The target is a PilZ domain-containing protein from Qipengyuania.

Target sequence: MTLQQRTFDRAASNLVIDCIVLRRRERAILCDISASGCRMELFDGFVQLGSTIIFELDERLAFAGEVVWTRGGEAGVQFTKPLPASIMTALEM

Starting nanobody, numbered sequentially along the chain: DVQLQESGGGLVQAGGSLRLSCAASGSISSLELMGWWRQAPGKEREFVARIIINGRTRLADSVKGRFTISIDSAENTLALQMNRLKPEDTAVYYCFAYKRRSYWGQGTQVTVSS

This is the structural model for those sequences.
Amino acid sequence: MTLQQRTFDRAASNLVIDCIVLRRRERAILCDISASGCRMELFDGFVQLGSTIIFELDERLAFAGEVVWTRGGEAGVQFTKPLPASIMTALEM
Amino acid sequence: DVQLQESGGGLVQAGGSLRLSCAASGSISSLELMGWWRQAPGKEREFVARIIINGRTRLADSVKGRFTISIDSAENTLALQMNRLKPEDTAVYYCFAYKRRSYWGQGTQVTVSS
């Protein structure tokens, strides 16, 4: 039985991160983070299917993704590129 | 640094209830996120419940309707009320907090017998 599976070596779950949504700075919770995507939830408000989200890890590190599903305030995000090792390391720290 | 200490675990029969508590060093109101994760033998650690600084909560689908997460400001603790416990809830339960980085407690064992 073959299913699409997330990477078992996921980055730390339930971290808080700043992001840009519709040119507004928002605060979000990320969980189930892999090199290809994550689940997210804004502290306040919702994201829309198809939206581009820019995540800002600190003033020099950022990565982007697109909302590919939404469910009850939670959203699935597919990153535009697999996260490089430098970003994966920063998310683990 | 934040130190977290869980309490309230134990042995309980299926259908029973337990209340876990997590004490934090310093003010709990300074934490952006707190929650509970659990790990059963031979399984990966899994999400149970979280609460953020504005009071909003989220629970895993497997525990919705049975578990409640809350903050007791007077006692400076995070609580997890667990009702209608099932054998599959058997695990070590970890308190979790986030403020600039993640902090984990040492865990408390919950064993649910059939």

Every structure and binding outcome here is computed from modelled complexes, and none has been measured.

## Round 1: I52R

The swap I52R, in the binder's CDR2, gives a poorer predicted binder than the starting design. Ile52 rests against the target's Ile29 and Phe43, a natural match between hydrophobic side chains. With the longer, charged arginine, the model cannot place the nanobody reliably, so there are no new contacts to explain the loss. The starting design stays.

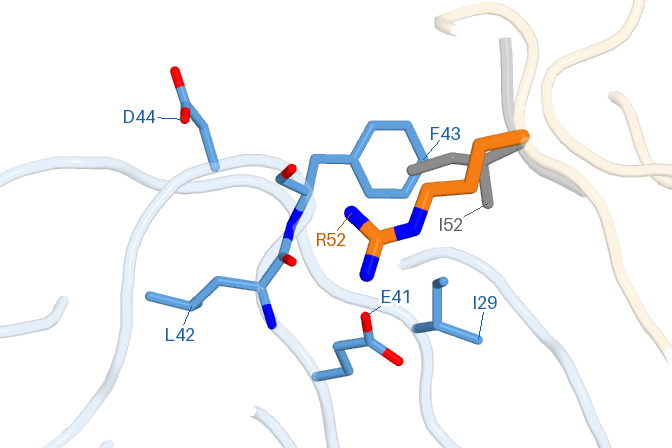
I52R laid onto the earlier pose near target Ile29, Glu41 and Phe43, with the old side chain gray, the new one orange and target residues blue. Throughout, dashed lines are the polar contacts of just the one model drawn; the text counts only contacts that most of the models share.

## Round 2: I52V

With I52V, predicted binding is about the same as for the starting design. Valine, one carbon shorter, still reaches the target's Phe43 but no longer its Ile29, and the binder's Trp37 loses touch with target Asn14. Neither contact seems essential here, but the swap brings no gain and is dropped.

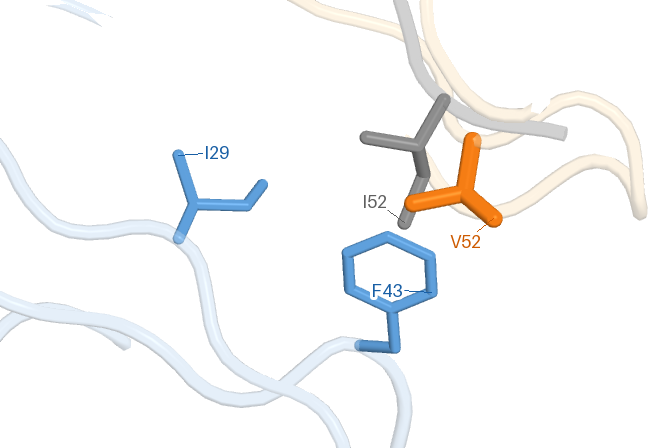
I52V beside target Ile29 and Phe43.

## Round 3: R56K

R56K, also in CDR2, is predicted to bind more tightly. Arg56 forms a salt bridge with the target's Glu41, hydrogen-bonds to the backbone of Leu42 and Phe43, and leans on Phe43. Lysine keeps the salt bridge and the Leu42 bond, gives up Phe43 and lies against Glu41 instead. Its slimmer tip may fit better beside that acid, though the contacts do not settle the reason. This becomes the best design so far.

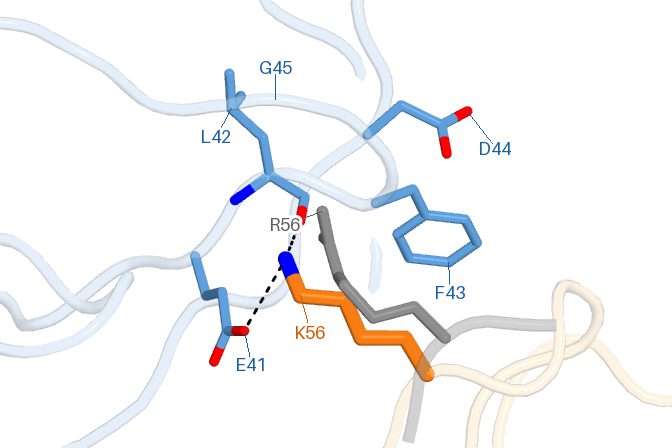
R56K with target Glu41, Leu42 and Phe43.

## Round 4: I52R

Made on the design that now carries Lys56, I52R is far less likely to bind, by the model. Isoleucine's hydrophobic contacts with target Ile29 and Phe43 again give way to an uncertain placement of the whole nanobody. Shortening the nearby side chain at 56 is evidently not enough to accommodate arginine, and Ile52 stays.

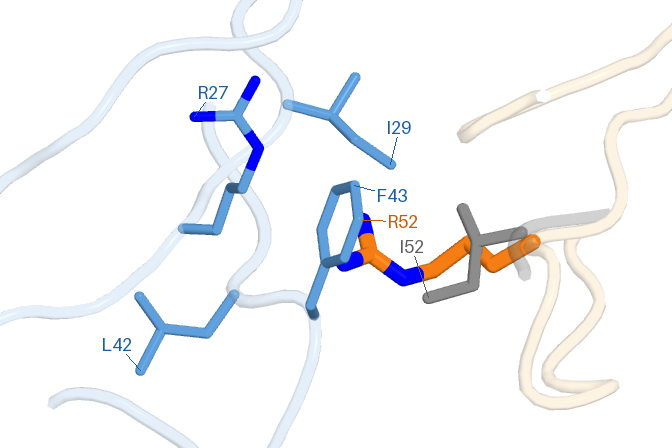
I52R laid onto the earlier pose, near target Ile29, Leu42 and Phe43.

## Round 5: L33T+K56H+R58K+S102Y

Together, L33T+K56H+R58K+S102Y make a far poorer predicted binder than the best design so far. Beforehand, Leu33 in CDR1 sits against the target's Asn14, Val16 and Ile29. Lys56 and Arg58 in CDR2 both pair with target Glu41, and Ser102 in CDR3 just grazes Asn14.

The variant has no dependable bound structure. Threonine offers less hydrophobic surface than leucine, and histidine is mostly uncharged at neutral pH, but the blame cannot be assigned among four simultaneous swaps. None is kept.

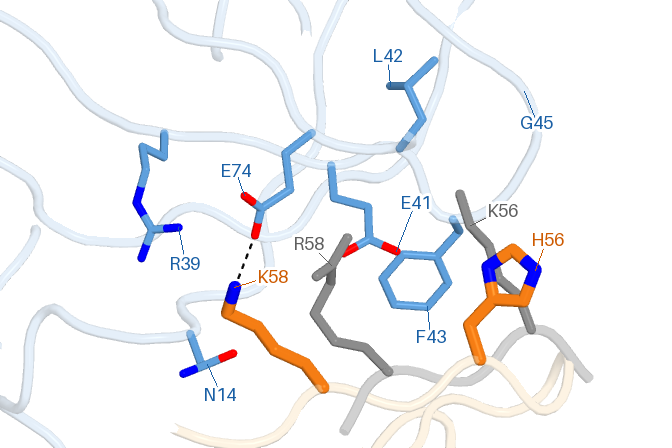
R58K and K56H, with target Arg39, Glu41, Phe43 and Glu74.

## Round 6: L33I

On its own, L33I is predicted to bind more weakly. Leucine fits against target Asn14, Val16 and Ile29, whereas the isoleucine variant cannot be positioned with confidence. The two side chains are equal in size and similarly hydrophobic, but isoleucine branches closer to the backbone. That suggests shape matters at this position, and Leu33 remains.

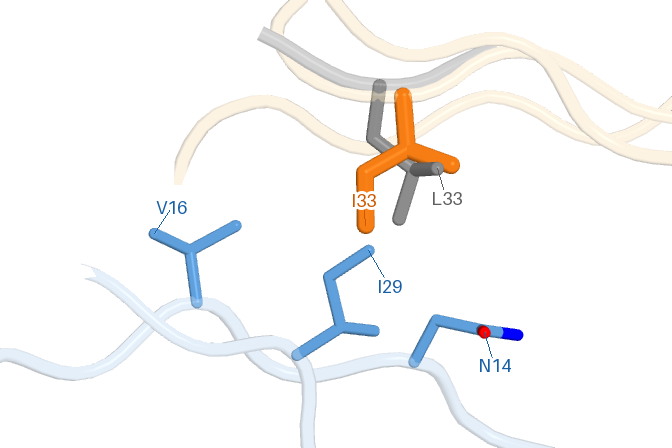
L33I among target Asn14, Val16 and Ile29.

## Round 7: I52W

I52W leaves the predicted strength of binding about level. The large indole ring keeps contact with the target's Phe43 and trades Ile29 for Glu41, and the nanobody shifts. Binder Lys56 gains a hydrogen bond to the Phe43 backbone while Asn54 loses its own. Lys56 also stops lying against Glu41, and Leu33 leaves target Val16. The gains and losses appear to cancel, so the swap is not carried forward.

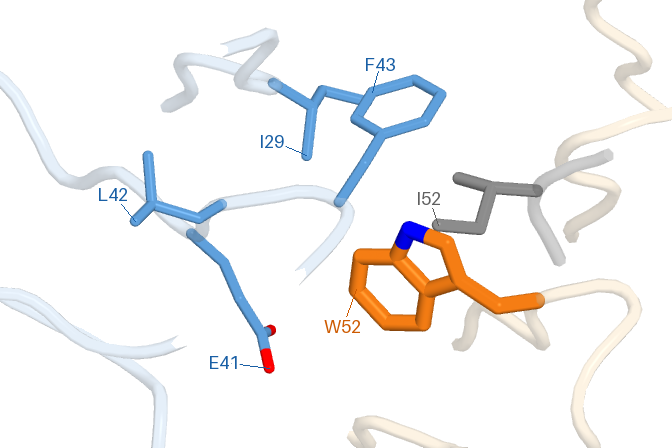
I52W with target Ile29, Glu41 and Phe43.

## Round 8: F96E

The CDR3 swap F96E yields a far better predicted binder. Phe96 only rests against the target's Asn14, and its ring cannot serve that residue's polar groups. Glutamate keeps the contact and hydrogen-bonds to both the side chain and the backbone of Asn14, a plausible source of the gain.

Other parts of the binder engage too. In the framework, Trp37 meets target Ser13 and Arg45 bonds to the backbone of Ala12, while Lys56 bonds to the backbone of Phe43. Glu96 joins Lys56 in the best design so far.

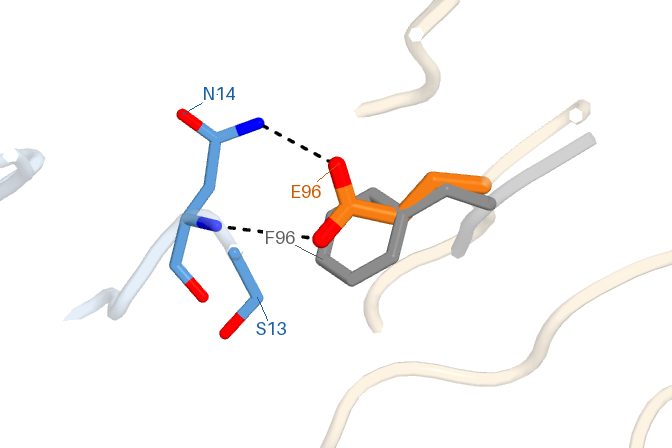
F96E next to target Ser13 and Asn14.

## Round 9: L33I

With Glu96 in place, L33I is predicted to bind far more weakly than the best design so far. Isoleucine still touches target Asn14 and Ile29, but it meets Phe43 and loses Val16. The binder's Glu32 also comes away from Val16, and its Tyr98 from Asn14 and Leu15. The altered branching seems to unsettle neighbouring contacts along this stretch of the target. Leucine is retained.

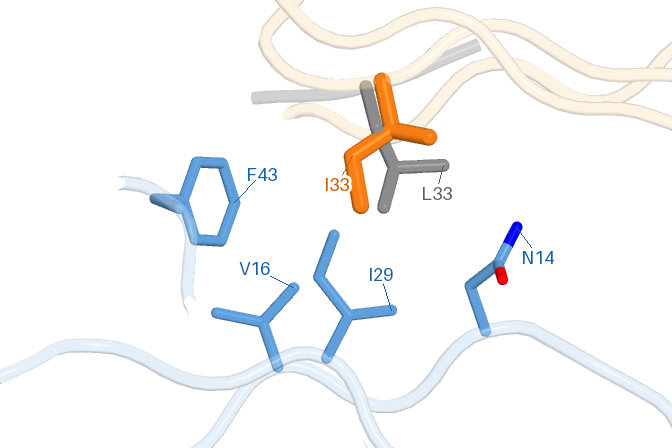
L33I with target Asn14, Val16, Ile29 and Phe43.

## Round 10: S29L

S29L, in CDR1, makes no real difference to how likely the nanobody is to bind, by the model. Neither serine nor leucine at the binder's position 29 holds a lasting contact with the target, so the added hydrophobic surface has no partner. Elsewhere, Lys56 loses its hydrogen bond to the backbone of target Phe43 at no evident cost. The swap is set aside.

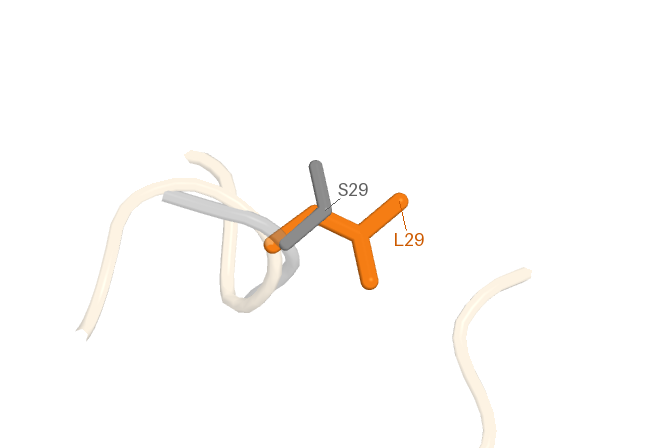
S29L, with no target residue close enough to be drawn.

## Round 11: S29L+I52R+K99R+S102N

The combination S29L+I52R+K99R+S102N is predicted to bind more tightly than the best design so far. Binder positions 29 and 99 have no steady hold on the target before or after. Arg52 keeps isoleucine's contacts with target Ile29 and Phe43, and adds a salt bridge to Glu41 and a hydrogen bond to the Phe43 backbone. Asn102 bonds to the backbone of target Asn14, where serine only brushed Ser13 and Asn14.

The binder's Trp37 and Arg50 also settle against Asn14. In exchange, its Glu32 leaves Val16, and its Asn54 and Lys56 lose their bonds to the backbone of Phe43 and Leu42, respectively.

Arginine at 52 lowered predicted binding in rounds 1 and 4, so its effect appears to depend on the rest of the binder. Perhaps a firmer hold on Asn14 now lets it find its partners. No single swap can be credited, and all four are carried forward.

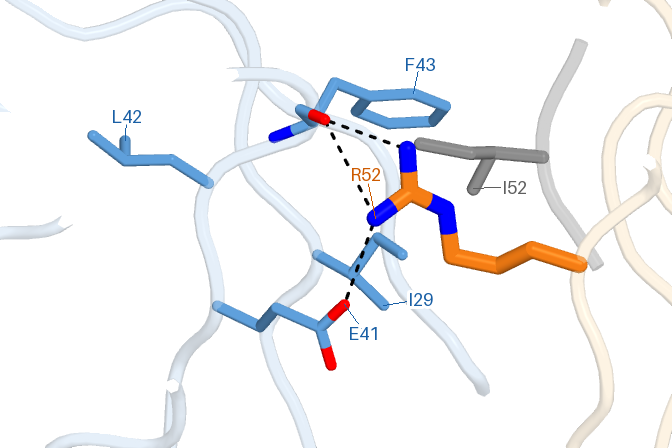
I52R with target Ile29, Glu41, Leu42 and Phe43.

## Round 12: R58K

By the model, R58K makes the nanobody less likely to bind. Arg58 forms a salt bridge with target Glu41, hydrogen-bonds to the backbone of Gly72 and lies along Glu74. Lysine pairs with Glu74 instead, losing Glu41 and Gly72, and brings its positive charge close to the target's Arg39. Arginine's longer reach and broad guanidinium group probably let it join partners that lysine cannot span. Arg58 stays.

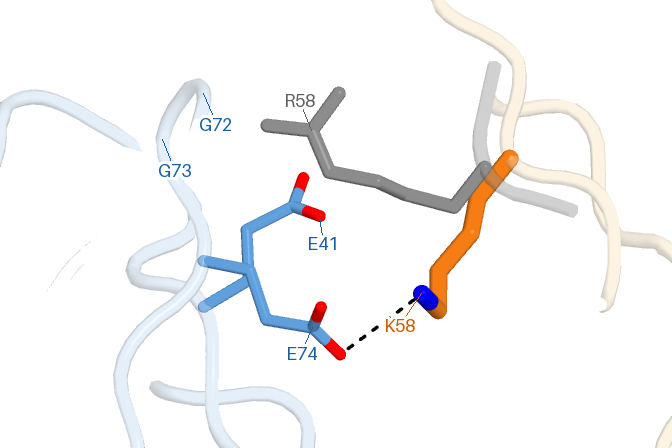
R58K near target Glu41, Gly72 and Glu74.

## Round 13: L33Y

Predicted binding is far weaker with L33Y. In the best design so far, Leu33 nestles against target Asn14 and Ile29, and with tyrosine the model finds no trustworthy arrangement. A bulky, rigid ring may not fit a spot where even isoleucine fares poorly. The swap is discarded.

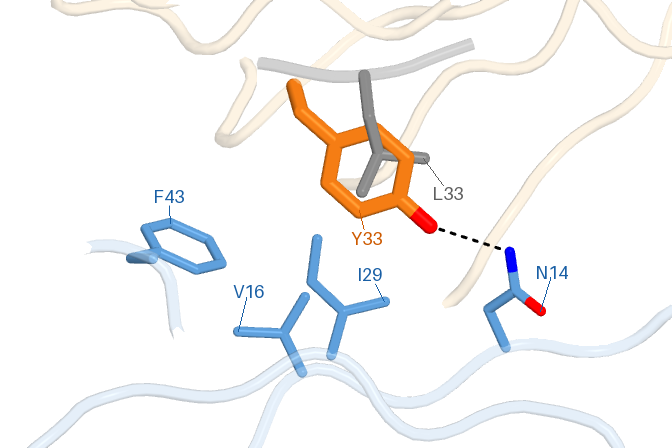
L33Y among target Asn14, Val16, Ile29 and Phe43.

## Round 14: E96Q

E96Q produces a far poorer predicted binder. Glu96 hydrogen-bonds to the side chain and backbone of target Asn14, while the glutamine variant cannot be placed reliably. Glutamine has nearly the same shape, but it is neutral and replaces an accepting oxygen with a donating amide group. Since phenylalanine also does much worse than glutamate, the charged carboxylate itself seems to matter. Glu96 is kept.

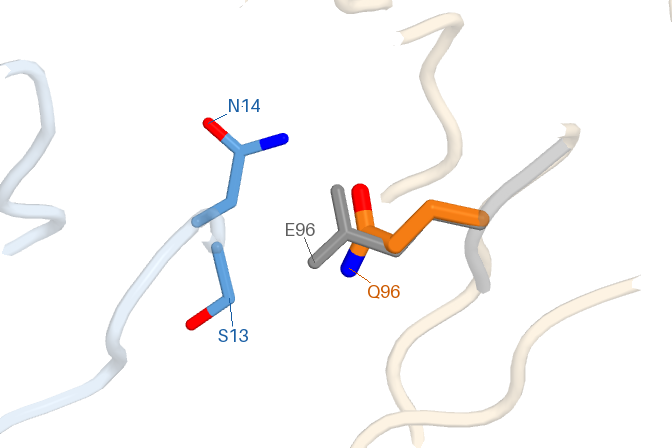
E96Q laid onto the earlier pose, beside target Ser13 and Asn14.

## Round 15: Y98F

After Y98F, in CDR3, the nanobody is about as likely to bind as before, by the model. Both rings lie against the target's Val16. The hydrophobic ring therefore appears to supply the contact, with little help from tyrosine's hydroxyl. The best design so far keeps Tyr98.

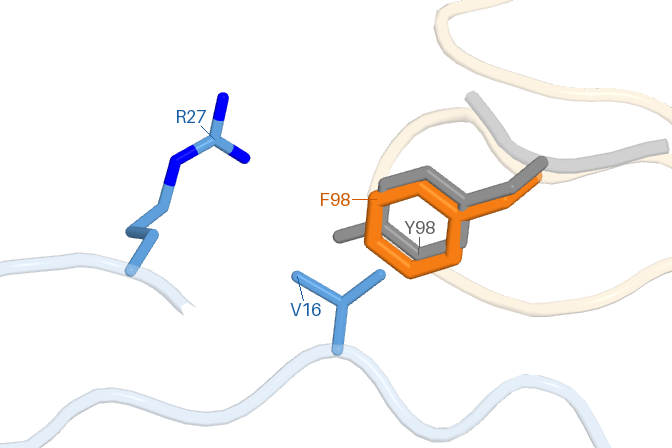
Y98F with target Val16 and Arg27.

## Round 16: K56Y+R58F+E96N+Y98V

K56Y+R58F+E96N+Y98V is predicted to bind far more weakly. By now Lys56 only skims target Glu41, but Arg58 engages Glu41, Gly72 and Glu74, Glu96 holds Asn14, and Tyr98 covers Val16. The swaps remove three charges and replace the ring at 98 with a small side chain, and the resulting complex is too uncertain to read. Rounds 12 and 14 make positions 58 and 96 reasonable suspects, though the effects are not separated here. None of the swaps is kept.

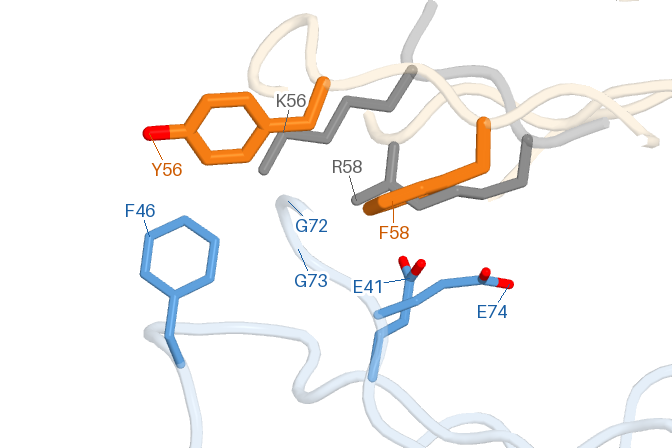
R58F and K56Y, with target Glu41, Phe46, Gly72 and Glu74.

## What this target wants

The best design overall comes from round 11 and carries S29L+I52R+R56K+F96E+K99R+S102N. It is a far better predicted binder than the starting nanobody, and its interface is modelled with confidence.

Final sequence: DVQLQESGGGLVQAGGSLRLSCAASGSILSLELMGWWRQAPGKEREFVARIRINGKTRLADSVKGRFTISIDSAENTLALQMNRLKPEDTAVYYCEAYRRRNYWGQGTQVTVSS

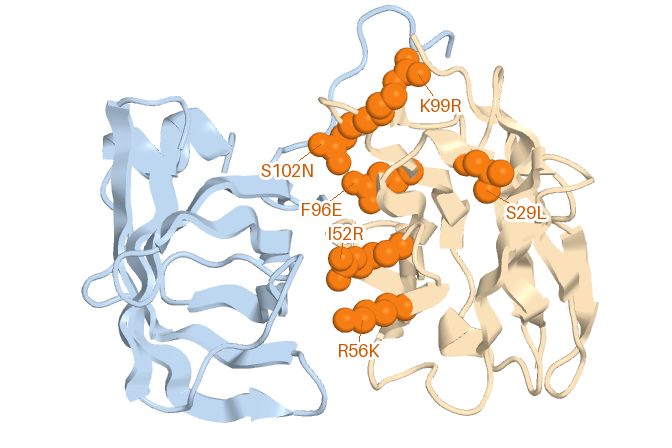
The whole final complex, with the target pale blue, the binder pale orange and the side chains that differ from the start as orange spheres.

Above all, the predictions favor hydrogen-bonding partners for the target's Asn14. Glutamate at binder position 96 gives the clearest single gain, and Arg50 and Asn102 bond to the same target residue.

Around the target's Glu41, they favor positive side chains: the binder's Arg50, Arg52 and Arg58 all form salt bridges with it. Lysine is preferred to arginine at 56, at least early on, but arginine is preferred at 58. Position 52 tolerates small or large hydrophobic residues against target Phe43, while arginine there appears in an improved design only with Glu96 and the other round 11 swaps.

For the hydrophobic contacts, the model favors leucine at 33 against target Ile29, and accepts tyrosine or phenylalanine at 98 against Val16. The binder's Trp37, Arg45, Tyr94 and Trp104 hold the target's stretch from Phe8 to Asn14, and its Glu32 and Asp61 pair with target Arg27 and Arg71, although none of these was varied. Binder positions 29 and 99 offer no steady contact.

The predictions argue against isoleucine or tyrosine at 33, lysine at 58, and giving up the carboxylate at 96. Swaps that look conservative can be costly at all three positions.